# Substitutions in a minibinder against YjjA

The target is the uncharacterized protein YjjA from Escherichia coli.

Target sequence: ASWKDALSSAASELGNQNSTTQEGGWSLASLTNLLSSGNQALSADNMNNAAGILQYCAKQKLASVTDAENIKNQVLEKLGLNSEEQKEDTNYLDGIQGLLKTKDGQQLNLDNIGTTPLAEKVKTKACDLVLKQGLNFIS

Starting minibinder: NSSKDENKMNRRILIAIAVLMVLLDQFPDNEELRRLAQELIDFIKSGKKNDRKLFKRIVRKILKTATEVLEKNIDNLSDEVYLAILILEILADS

This is the structural model for those sequences.
């Protein structure tokens, strides 16, 4: 109740500089839109990195091996890189080590999230997002 | 380019607010999350909102508290909660 009003007021104050909040407080739709914007920031900066992350996800069993490898291969085919250029691409190499490079210039090493049951679910969510990104790219 | 950096920082703060709202909606009686929400509000109002180190410290506290609460409730978490934690991990590292 009051914490929601206080957070909404702070967000509105900050959002006047960026126009990201709705008058009258926060709604579920507004939160979903902000999280979707964060989800977009979670998208790999380039599809070479995404392909590497898919390989990581397959190796770690954080996604269906068949789905991840198939989508990875189709992404690489659409990028048109020969195998030598691909093997030398830093974004791909970082991806196979679990380093997700985001569009905001941020990085997240999925290996560093940990191995607890929660960490595995969080890593699985990251892999699911990159799979969806790969599917959208090849469709 | 400080103007583009300031806009990115403001966006990250707004995202952290959204994540906190998701967490507090599911765990409204958690005192530490409420205290961290106030800490984030104070950060925004302090004129120190460009202090990346202070922001990251607040985010890491949120992440630690959220992780502890979520581990105790692992079997009944919504999909948005996993996204929220992933976002906190990214914010804490940047």
């Amino acid at each position: 109740a009051s914490w929601k009003d206080a957070l909404s007021s702070a967000a509105s104050e900050l959002g006047n500089q960026n126009s990201t909040t709705q008058e009258g407080g926060w709604s579920l739709a507004s939160l979903t839109n902000l999280l979707s914007s964060g989800n977009q920031a979670l998208s790999a900066d380039n599809m070479n990195n995404a392909a590497g992350i898919l390989q990581y996800c397959a190796k770690q069993k954080l996604a269906s091996v068949t789905d991840a490898e198939n989508i990875k291969n189709q992404v690489l085919e659409k990028l048109g890189l020969n195998s030598e250029e691909q093997k030398e691409d830093t974004n791909y190499l970082d991806g196979i080590q679990g380093l997700l490079k985001t569009k905001d210039g941020q990085q997240l090493n999925l290996d560093n999230i940990g191995t607890t049951p929660l960490a595995e679910k969080v890593k699985t969510k990251a892999c699911d997002l990159v799979l969806k990104q790969g599917l959208n790219f090849i469709s | 380019n400080s103007s583009k950096d300031e806009n990115k920082m403001n966006r990250r703060i707004l995202i952290a607010i959204a994540v906190l709202m998701v967490l507090l909606d599911q765990f409204p009686d958690n005192e530490e999350l409420r205290r961290l929400a106030q800490e984030l509000i104070d950060f925004i109002k302090s004129g120190k909102k460009n202090d990346r180190k202070l922001f990251k410290r607040i985010v890491r506290k949120i992440l630690k508290t959220a992780t502890e609460v979520l581990e105790k409730n692992i079997d009944n978490l919504s999909d948005e909660v996993y996204l929220a934690i992933l976002i906190l991990e990214i914010l804490a590292d940047s």

All structures here are modelled, and their effects on binding are computed, not measured.

## 1. Positions 7 and 83

How does the binder fare with alanine in place of Asn7 and aspartate in place of Leu83?

Result: Predicted binding is essentially unchanged. On helix 4, Asp83 gives up leucine's contact with target Leu35 but forms a hydrogen bond to target Asn39 and a salt bridge to Lys125, perhaps an even trade. Ala7, on helix 1, only grazes the target. The start remains the working design.

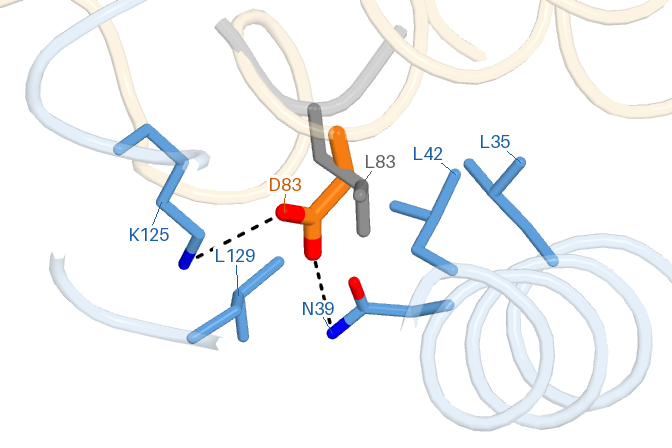
Aspartate (orange) in place of binder Leu83 (gray), with target residues including Leu35, Asn39 and Lys125 in blue. In every panel, a dashed line is a polar contact in that particular model; the text goes by what most predictions agree on, which may be fewer bonds.

## 2. Position 49

What does glutamine in place of the binder's loop residue Lys49 do?

Result: The substitution is predicted to be neutral and is not kept. Both side chains rest against target Leu14. Glutamine adds a hydrogen bond to target Gln17, which may be worth little where water competes for it.

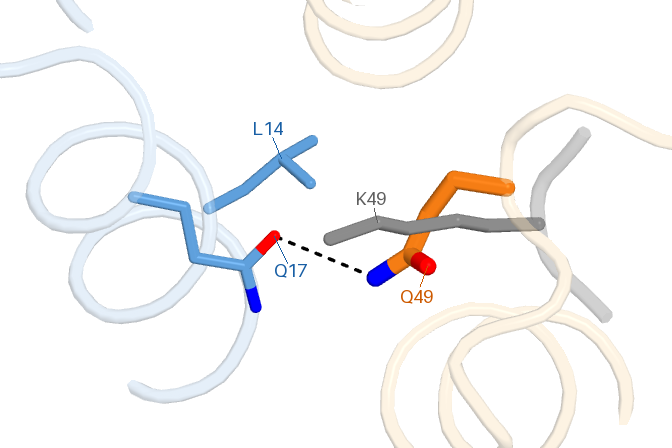
Glutamine in place of binder Lys49, with target Leu14 and Gln17.

## 3. Positions 49 and 83

What if glutamine in place of Lys49 comes with serine in place of Leu83?

Result: The pair ranks level with the working design and is set aside. Gln49 again bonds to target Gln17. Ser83 hydrogen-bonds to target Asn39 but loses leucine's contacts with Leu35 and Lys125, suggesting that this position does not need a large nonpolar side chain.

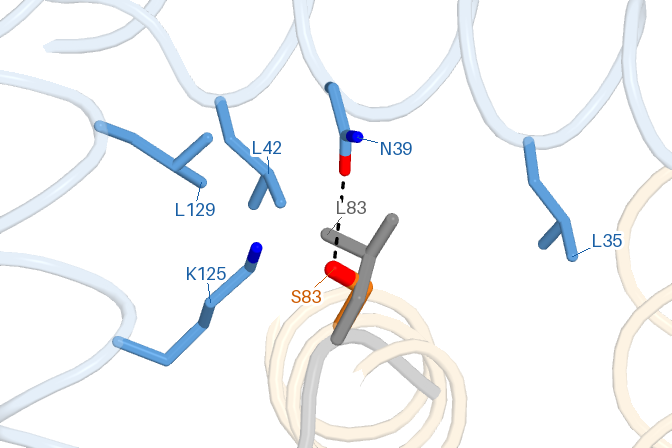
Serine in place of binder Leu83, with target Leu35, Asn39 and Lys125.

## 4. Positions 10 and 82

What follows from arginine in place of Asn10 and leucine in place of Tyr82?

Result: Predicted binding is improved, and both enter the working design. On helix 1, Asn10 hardly reaches target Leu14, whereas the longer arginine lies against it and Asn18. On helix 4, Leu82 keeps tyrosine's contacts with target Lys121 and Lys125 but leaves Leu118. Arginine's reach or leucine's fit against the lysines' hydrocarbon stems could explain the gain.

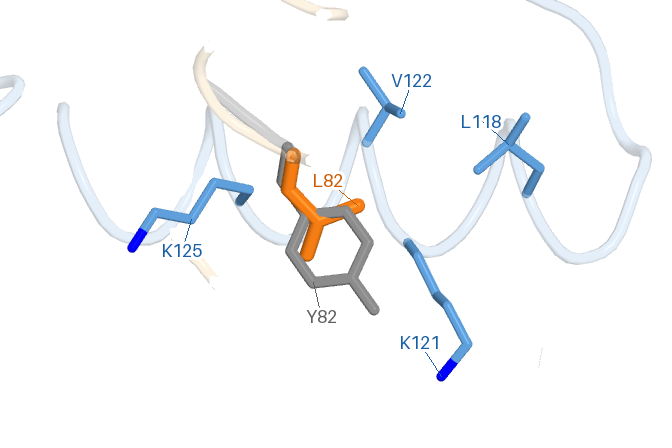
Leucine in place of binder Tyr82, with target Leu118, Lys121 and Lys125.

## 5. Positions 24 and 93

What about methionine in place of Leu24 and threonine in place of Asp93?

Result: The ranking holds steady, and neither is kept. Met24, on helix 1, meets target Trp3 more loosely than leucine does. At the end of helix 4, Thr93 exchanges a hydrogen bond to the backbone of target Asn109 for one to that of Gln107, plausibly an equivalent link.

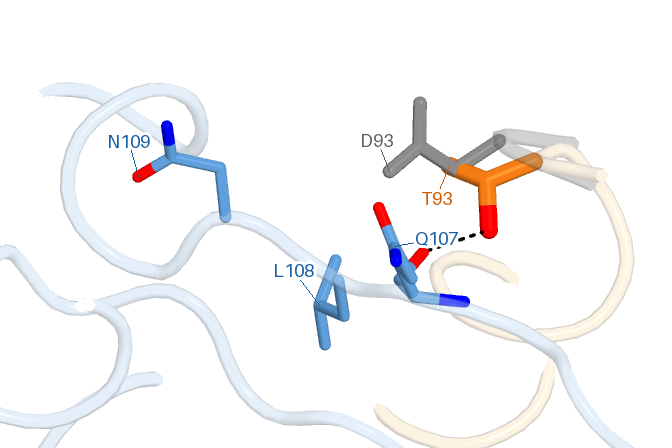
Threonine in place of binder Asp93, with target Gln107, Leu108 and Asn109.

## 6. Position 87

How does histidine in place of Ile87, on binder helix 4, compare?

Result: It ranks far higher and joins the working design. Histidine retains isoleucine's contacts with target Leu35 and Leu42 and adds a hydrogen bond to the Leu35 backbone. The likely advantage is a ring that satisfies a backbone polar group while still covering the neighboring leucines.

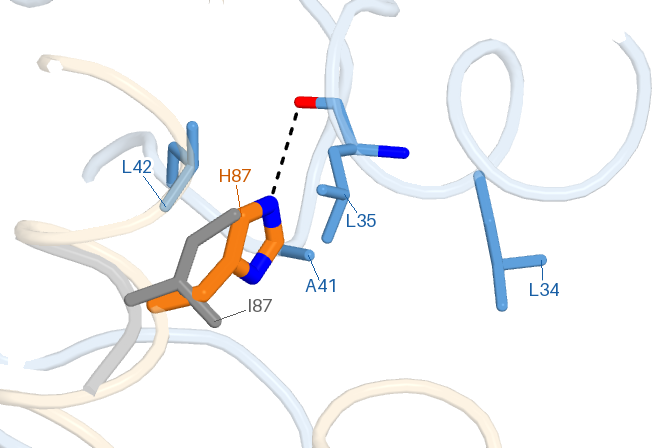
Histidine in place of binder Ile87, with target Leu34, Leu35, Ala41 and Leu42.

## 7. Positions 12, 45 and 83

What happens with threonine in place of Arg12, arginine in place of Lys45 and glutamate in place of Leu83?

Result: Predicted binding is reduced, so all are dropped. Arg45, on helix 2, and Glu83 form salt bridges to target Glu13 and Lys125, respectively. However, the short Thr12 on helix 1 nearly loses target Gln106, and binder His87 loses its backbone hydrogen bond. These losses may outweigh the new charge pairs, though no single substitution can be blamed.

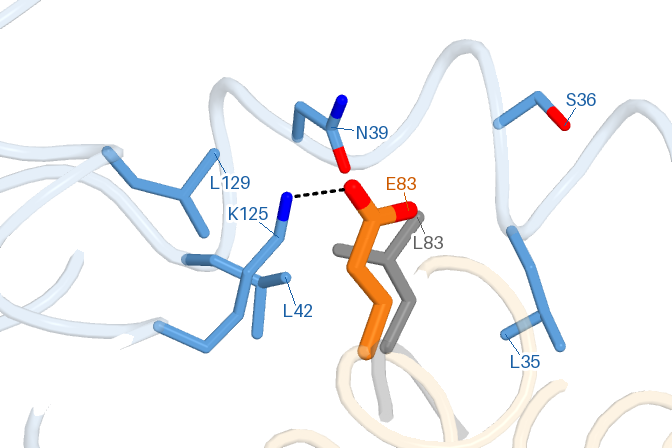
Glutamate in place of binder Leu83, with target Ser36, Leu42 and Lys125.

## 8. Position 7

What is the effect of glutamate in place of binder Asn7?

Result: The predicted effect is neutral, and Asn7 stays. Asparagine has no stable partner, while glutamate hydrogen-bonds to target Asn18. That residue lies in a loop, whose mobility may limit the bond's value.

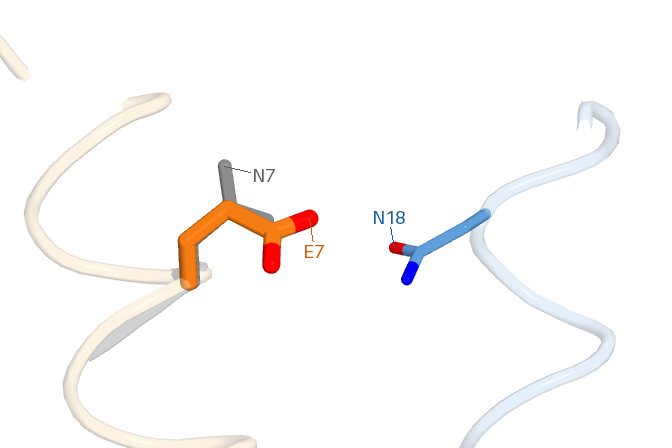
Glutamate in place of binder Asn7, with target Asn18.

## 9. Positions 15 and 25

How does binder helix 1 respond to tyrosine in place of both Ile15 and Asp25?

Result: Predicted binding is about the same, and the working design stands. Tyr15 sits more fully against target Leu34 and Leu35. Tyr25 spreads over target Trp3, Leu28 and Leu31 and bonds to the Trp26 backbone, but forfeits aspartate's salt bridge to Lys4. The added surface may merely offset that loss.

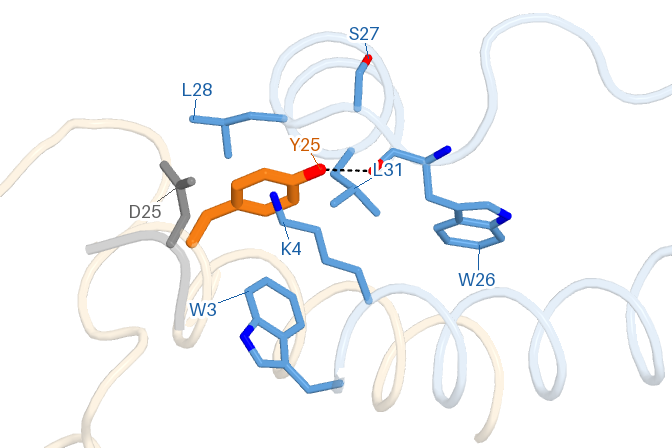
Tyrosine in place of binder Asp25, with target Trp3, Lys4, Trp26, Leu28 and Leu31.

## 10. Position 19

What comes of alanine in place of Val19, on binder helix 1?

Result: The variant ranks alongside the working design and is not adopted. The smaller side chain largely withdraws from target Leu35, suggesting that valine's contact there contributes little.

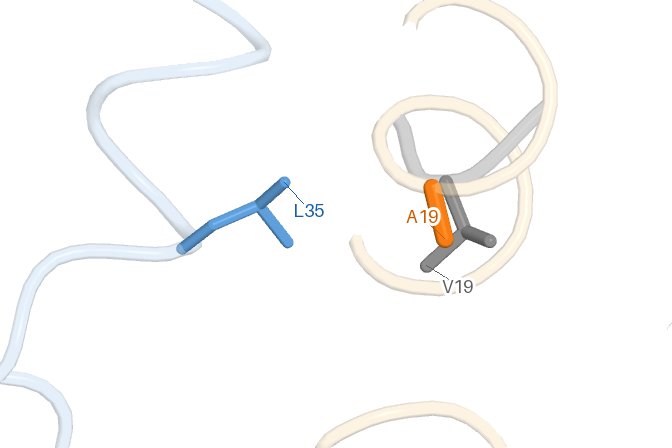
Alanine in place of binder Val19, with target Leu35.

## 11. Position 84

And leucine in place of Ala84, on binder helix 4?

Result: This is predicted to be neutral, so alanine remains. Either residue only skims target Leu35, and the extra bulk apparently finds no pocket to fill.

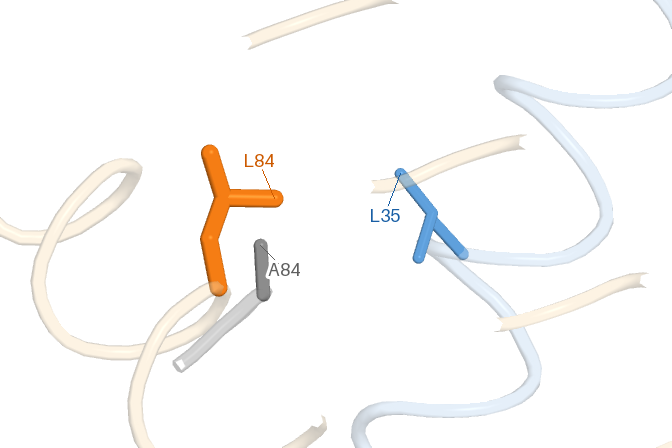
Leucine in place of binder Ala84, with target Leu35.

## 12. Positions 10 and 13

What do tyrosine in place of Arg10 and asparagine in place of Ile13 do on binder helix 1?

Result: They leave predicted binding unchanged and are not retained. Both positions still touch target Leu14. Tyr10 loses arginine's hydrogen bond to that residue's backbone but lays its ring against target Asn18 and Thr20, which may compensate.

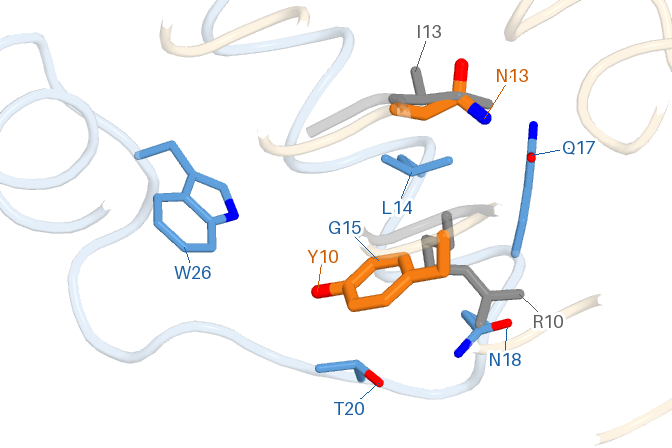
Tyrosine in place of binder Arg10 and asparagine in place of Ile13, with target Leu14, Asn18 and Thr20.

## 13. Positions 44, 70 and 93

How do valine in place of Ile44, alanine in place of Leu70 and serine in place of Asp93 fare?

Result: Together they are predicted to be slightly beneficial and are carried forward. Val44, on helix 2, touches target Ala10 as well as Leu14, and Ala70, on helix 3, still meets target Leu118. Ser93 loses the bond to the backbone of target Asn109. Elsewhere, binder Arg12 gains a salt bridge and a backbone hydrogen bond with target Asp104, so the smaller side chains may let the binder settle differently.

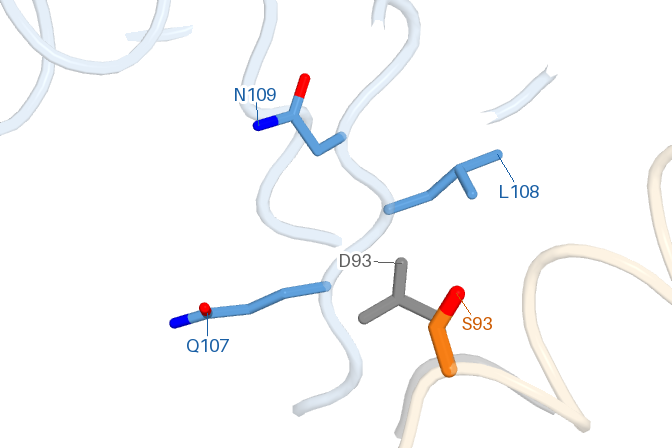
Serine in place of binder Asp93, with target Gln107, Leu108 and Asn109.

## 14. Positions 21 and 79

What if the binder has glutamine in place of both Met21 and Asp79?

Result: The rank hardly moves, and neither is adopted. On helix 1, Gln21 loses methionine's contact with target Leu31 but stays against Leu7 and Leu28 and bonds to Ser8. On helix 4, Gln79 turns the salt bridge to target Lys125 into a hydrogen bond. Glutamine seems to preserve enough of each role.

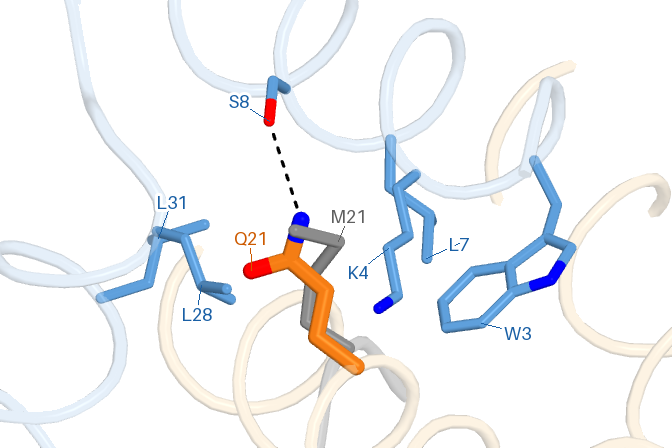
Glutamine in place of binder Met21, with target Leu7, Ser8, Leu28 and Leu31.

## 15. Positions 34, 74 and 90

What about histidine in place of Arg34, valine in place of Ile74 and phenylalanine in place of Ile90?

Result: Predicted binding is unchanged, as is the working design. His34, on helix 2, leans on target Trp3, and the loop residue Val74 keeps isoleucine's partners. Phe90, on helix 4, extends its contacts to target Leu100 and Gln107. The contacts do not explain why this wider coverage brings no gain.

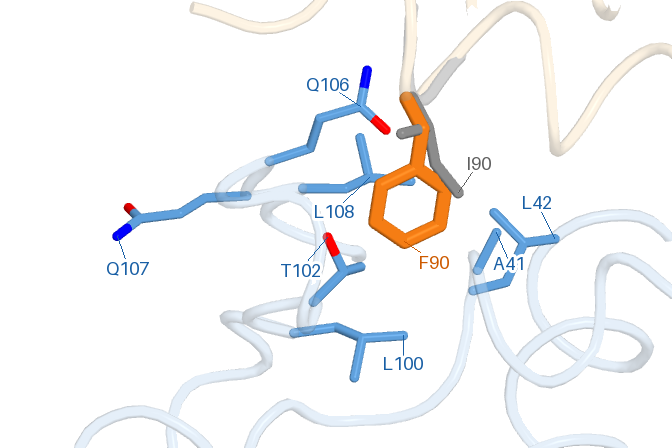
Phenylalanine in place of binder Ile90, with target Leu42, Leu100, Gln107 and Leu108.

## 16. Positions 41, 45 and 86

What follows from tryptophan in place of Ile41, arginine in place of Lys45 and glutamate in place of Leu86?

Result: The combination is predicted to be strongly deleterious and is discarded. On helix 2, Trp41 loses target Leu7, while Arg45, like lysine, only brushes target Glu13. On helix 4, Glu86 bonds to the backbone of target Ala126 but brings a charge among Leu42, Leu108 and Val122. Burying that charge is a plausible cost, though the substitutions are not separated. Binder Arg12 also loses target Asp104 and Gln106.

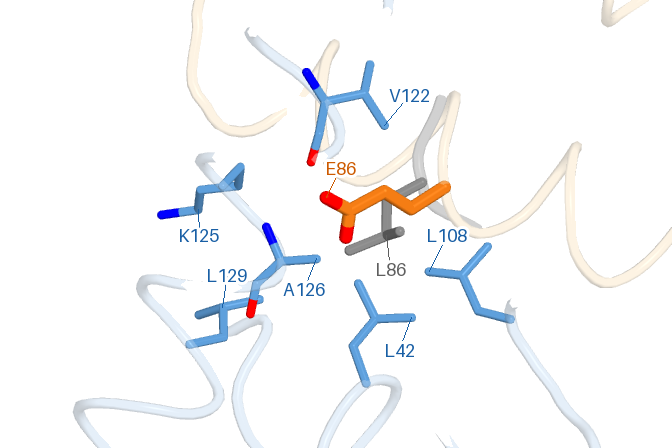
Glutamate in place of binder Leu86, with target Leu42, Leu108, Val122 and Ala126.

## 17. Positions 8, 17 and 20

How does binder helix 1 take histidine in place of Lys8, phenylalanine in place of Ile17 and tryptophan in place of Leu20?

Result: The variant ranks lower and is not kept. His8 moves against target Asp104, whose salt bridge with binder Arg12 disappears. Phe17 trades target Ala11 for Ala6, and Trp20 meets target Trp3 and Leu7. Binder Ile13 and Leu14 also lose contacts, hinting that the bulky rings disturb how the helix sits.

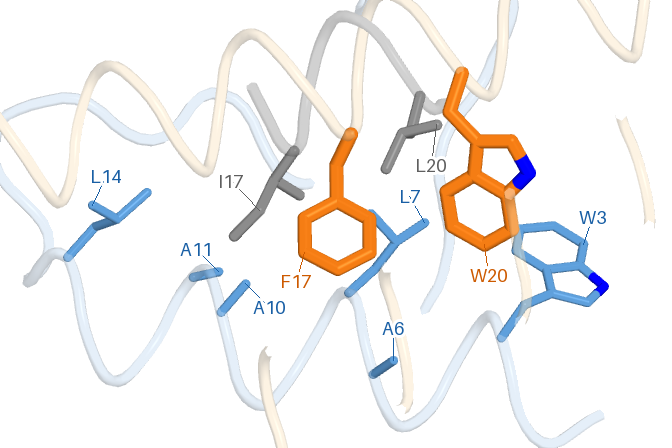
Phenylalanine in place of binder Ile17 and tryptophan in place of Leu20, with target Trp3, Ala6, Leu7 and Ala11.

## What does this target want from a binder?

The best design is that of trial 13, which ranks far higher than the start and carries Arg10, Val44, Ala70, Leu82, His87 and Ser93.

Final sequence: NSSKDENKMRRRILIAIAVLMVLLDQFPDNEELRRLAQELIDFVKSGKKNDRKLFKRIVRKILKTATEVAEKNIDNLSDEVLLAILHLEILASS

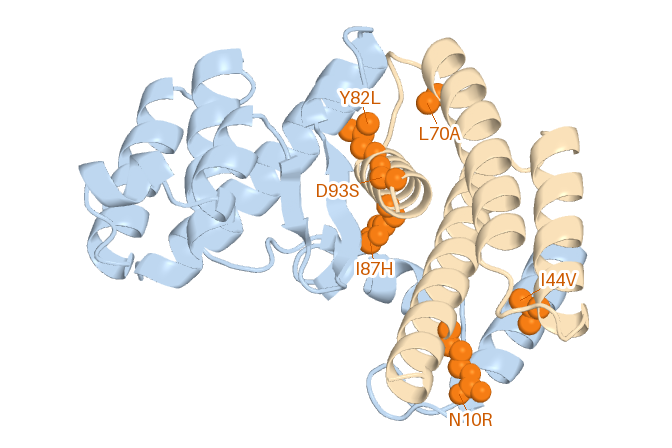
The final complex, with the target pale blue, the binder pale orange and side chains that differ from the start as orange spheres.

The predictions favor two largely nonpolar contact areas. In one, binder Leu14, Ile17, Met21, Ile41 and Val44 cover the target helix bearing Leu7, Ala10 and Ala11. In the other, binder Ile85, Leu86 and Ile90 meet target Leu42, Leu108 and Val122. The clearest single preference is histidine at binder position 87, which combines packing with a hydrogen bond to the backbone of target Leu35.

Around these areas, the predictions favor binder Arg10 and Leu82 as a pair and, slightly, smaller residues at 44, 70 and 93 as a group. Binder Arg12 appears worth keeping, since its contacts with target Asp104 or Gln106 erode in every lower-ranked variant. Binder positions 21 and 83 can accept some polar side chains.

The predictions argue against charge at binder position 86 and bulky aromatics at 17, 20 and 41, although each warning comes from combined substitutions. Extra peripheral hydrogen bonds or broader contact alone generally leave predicted binding where it is.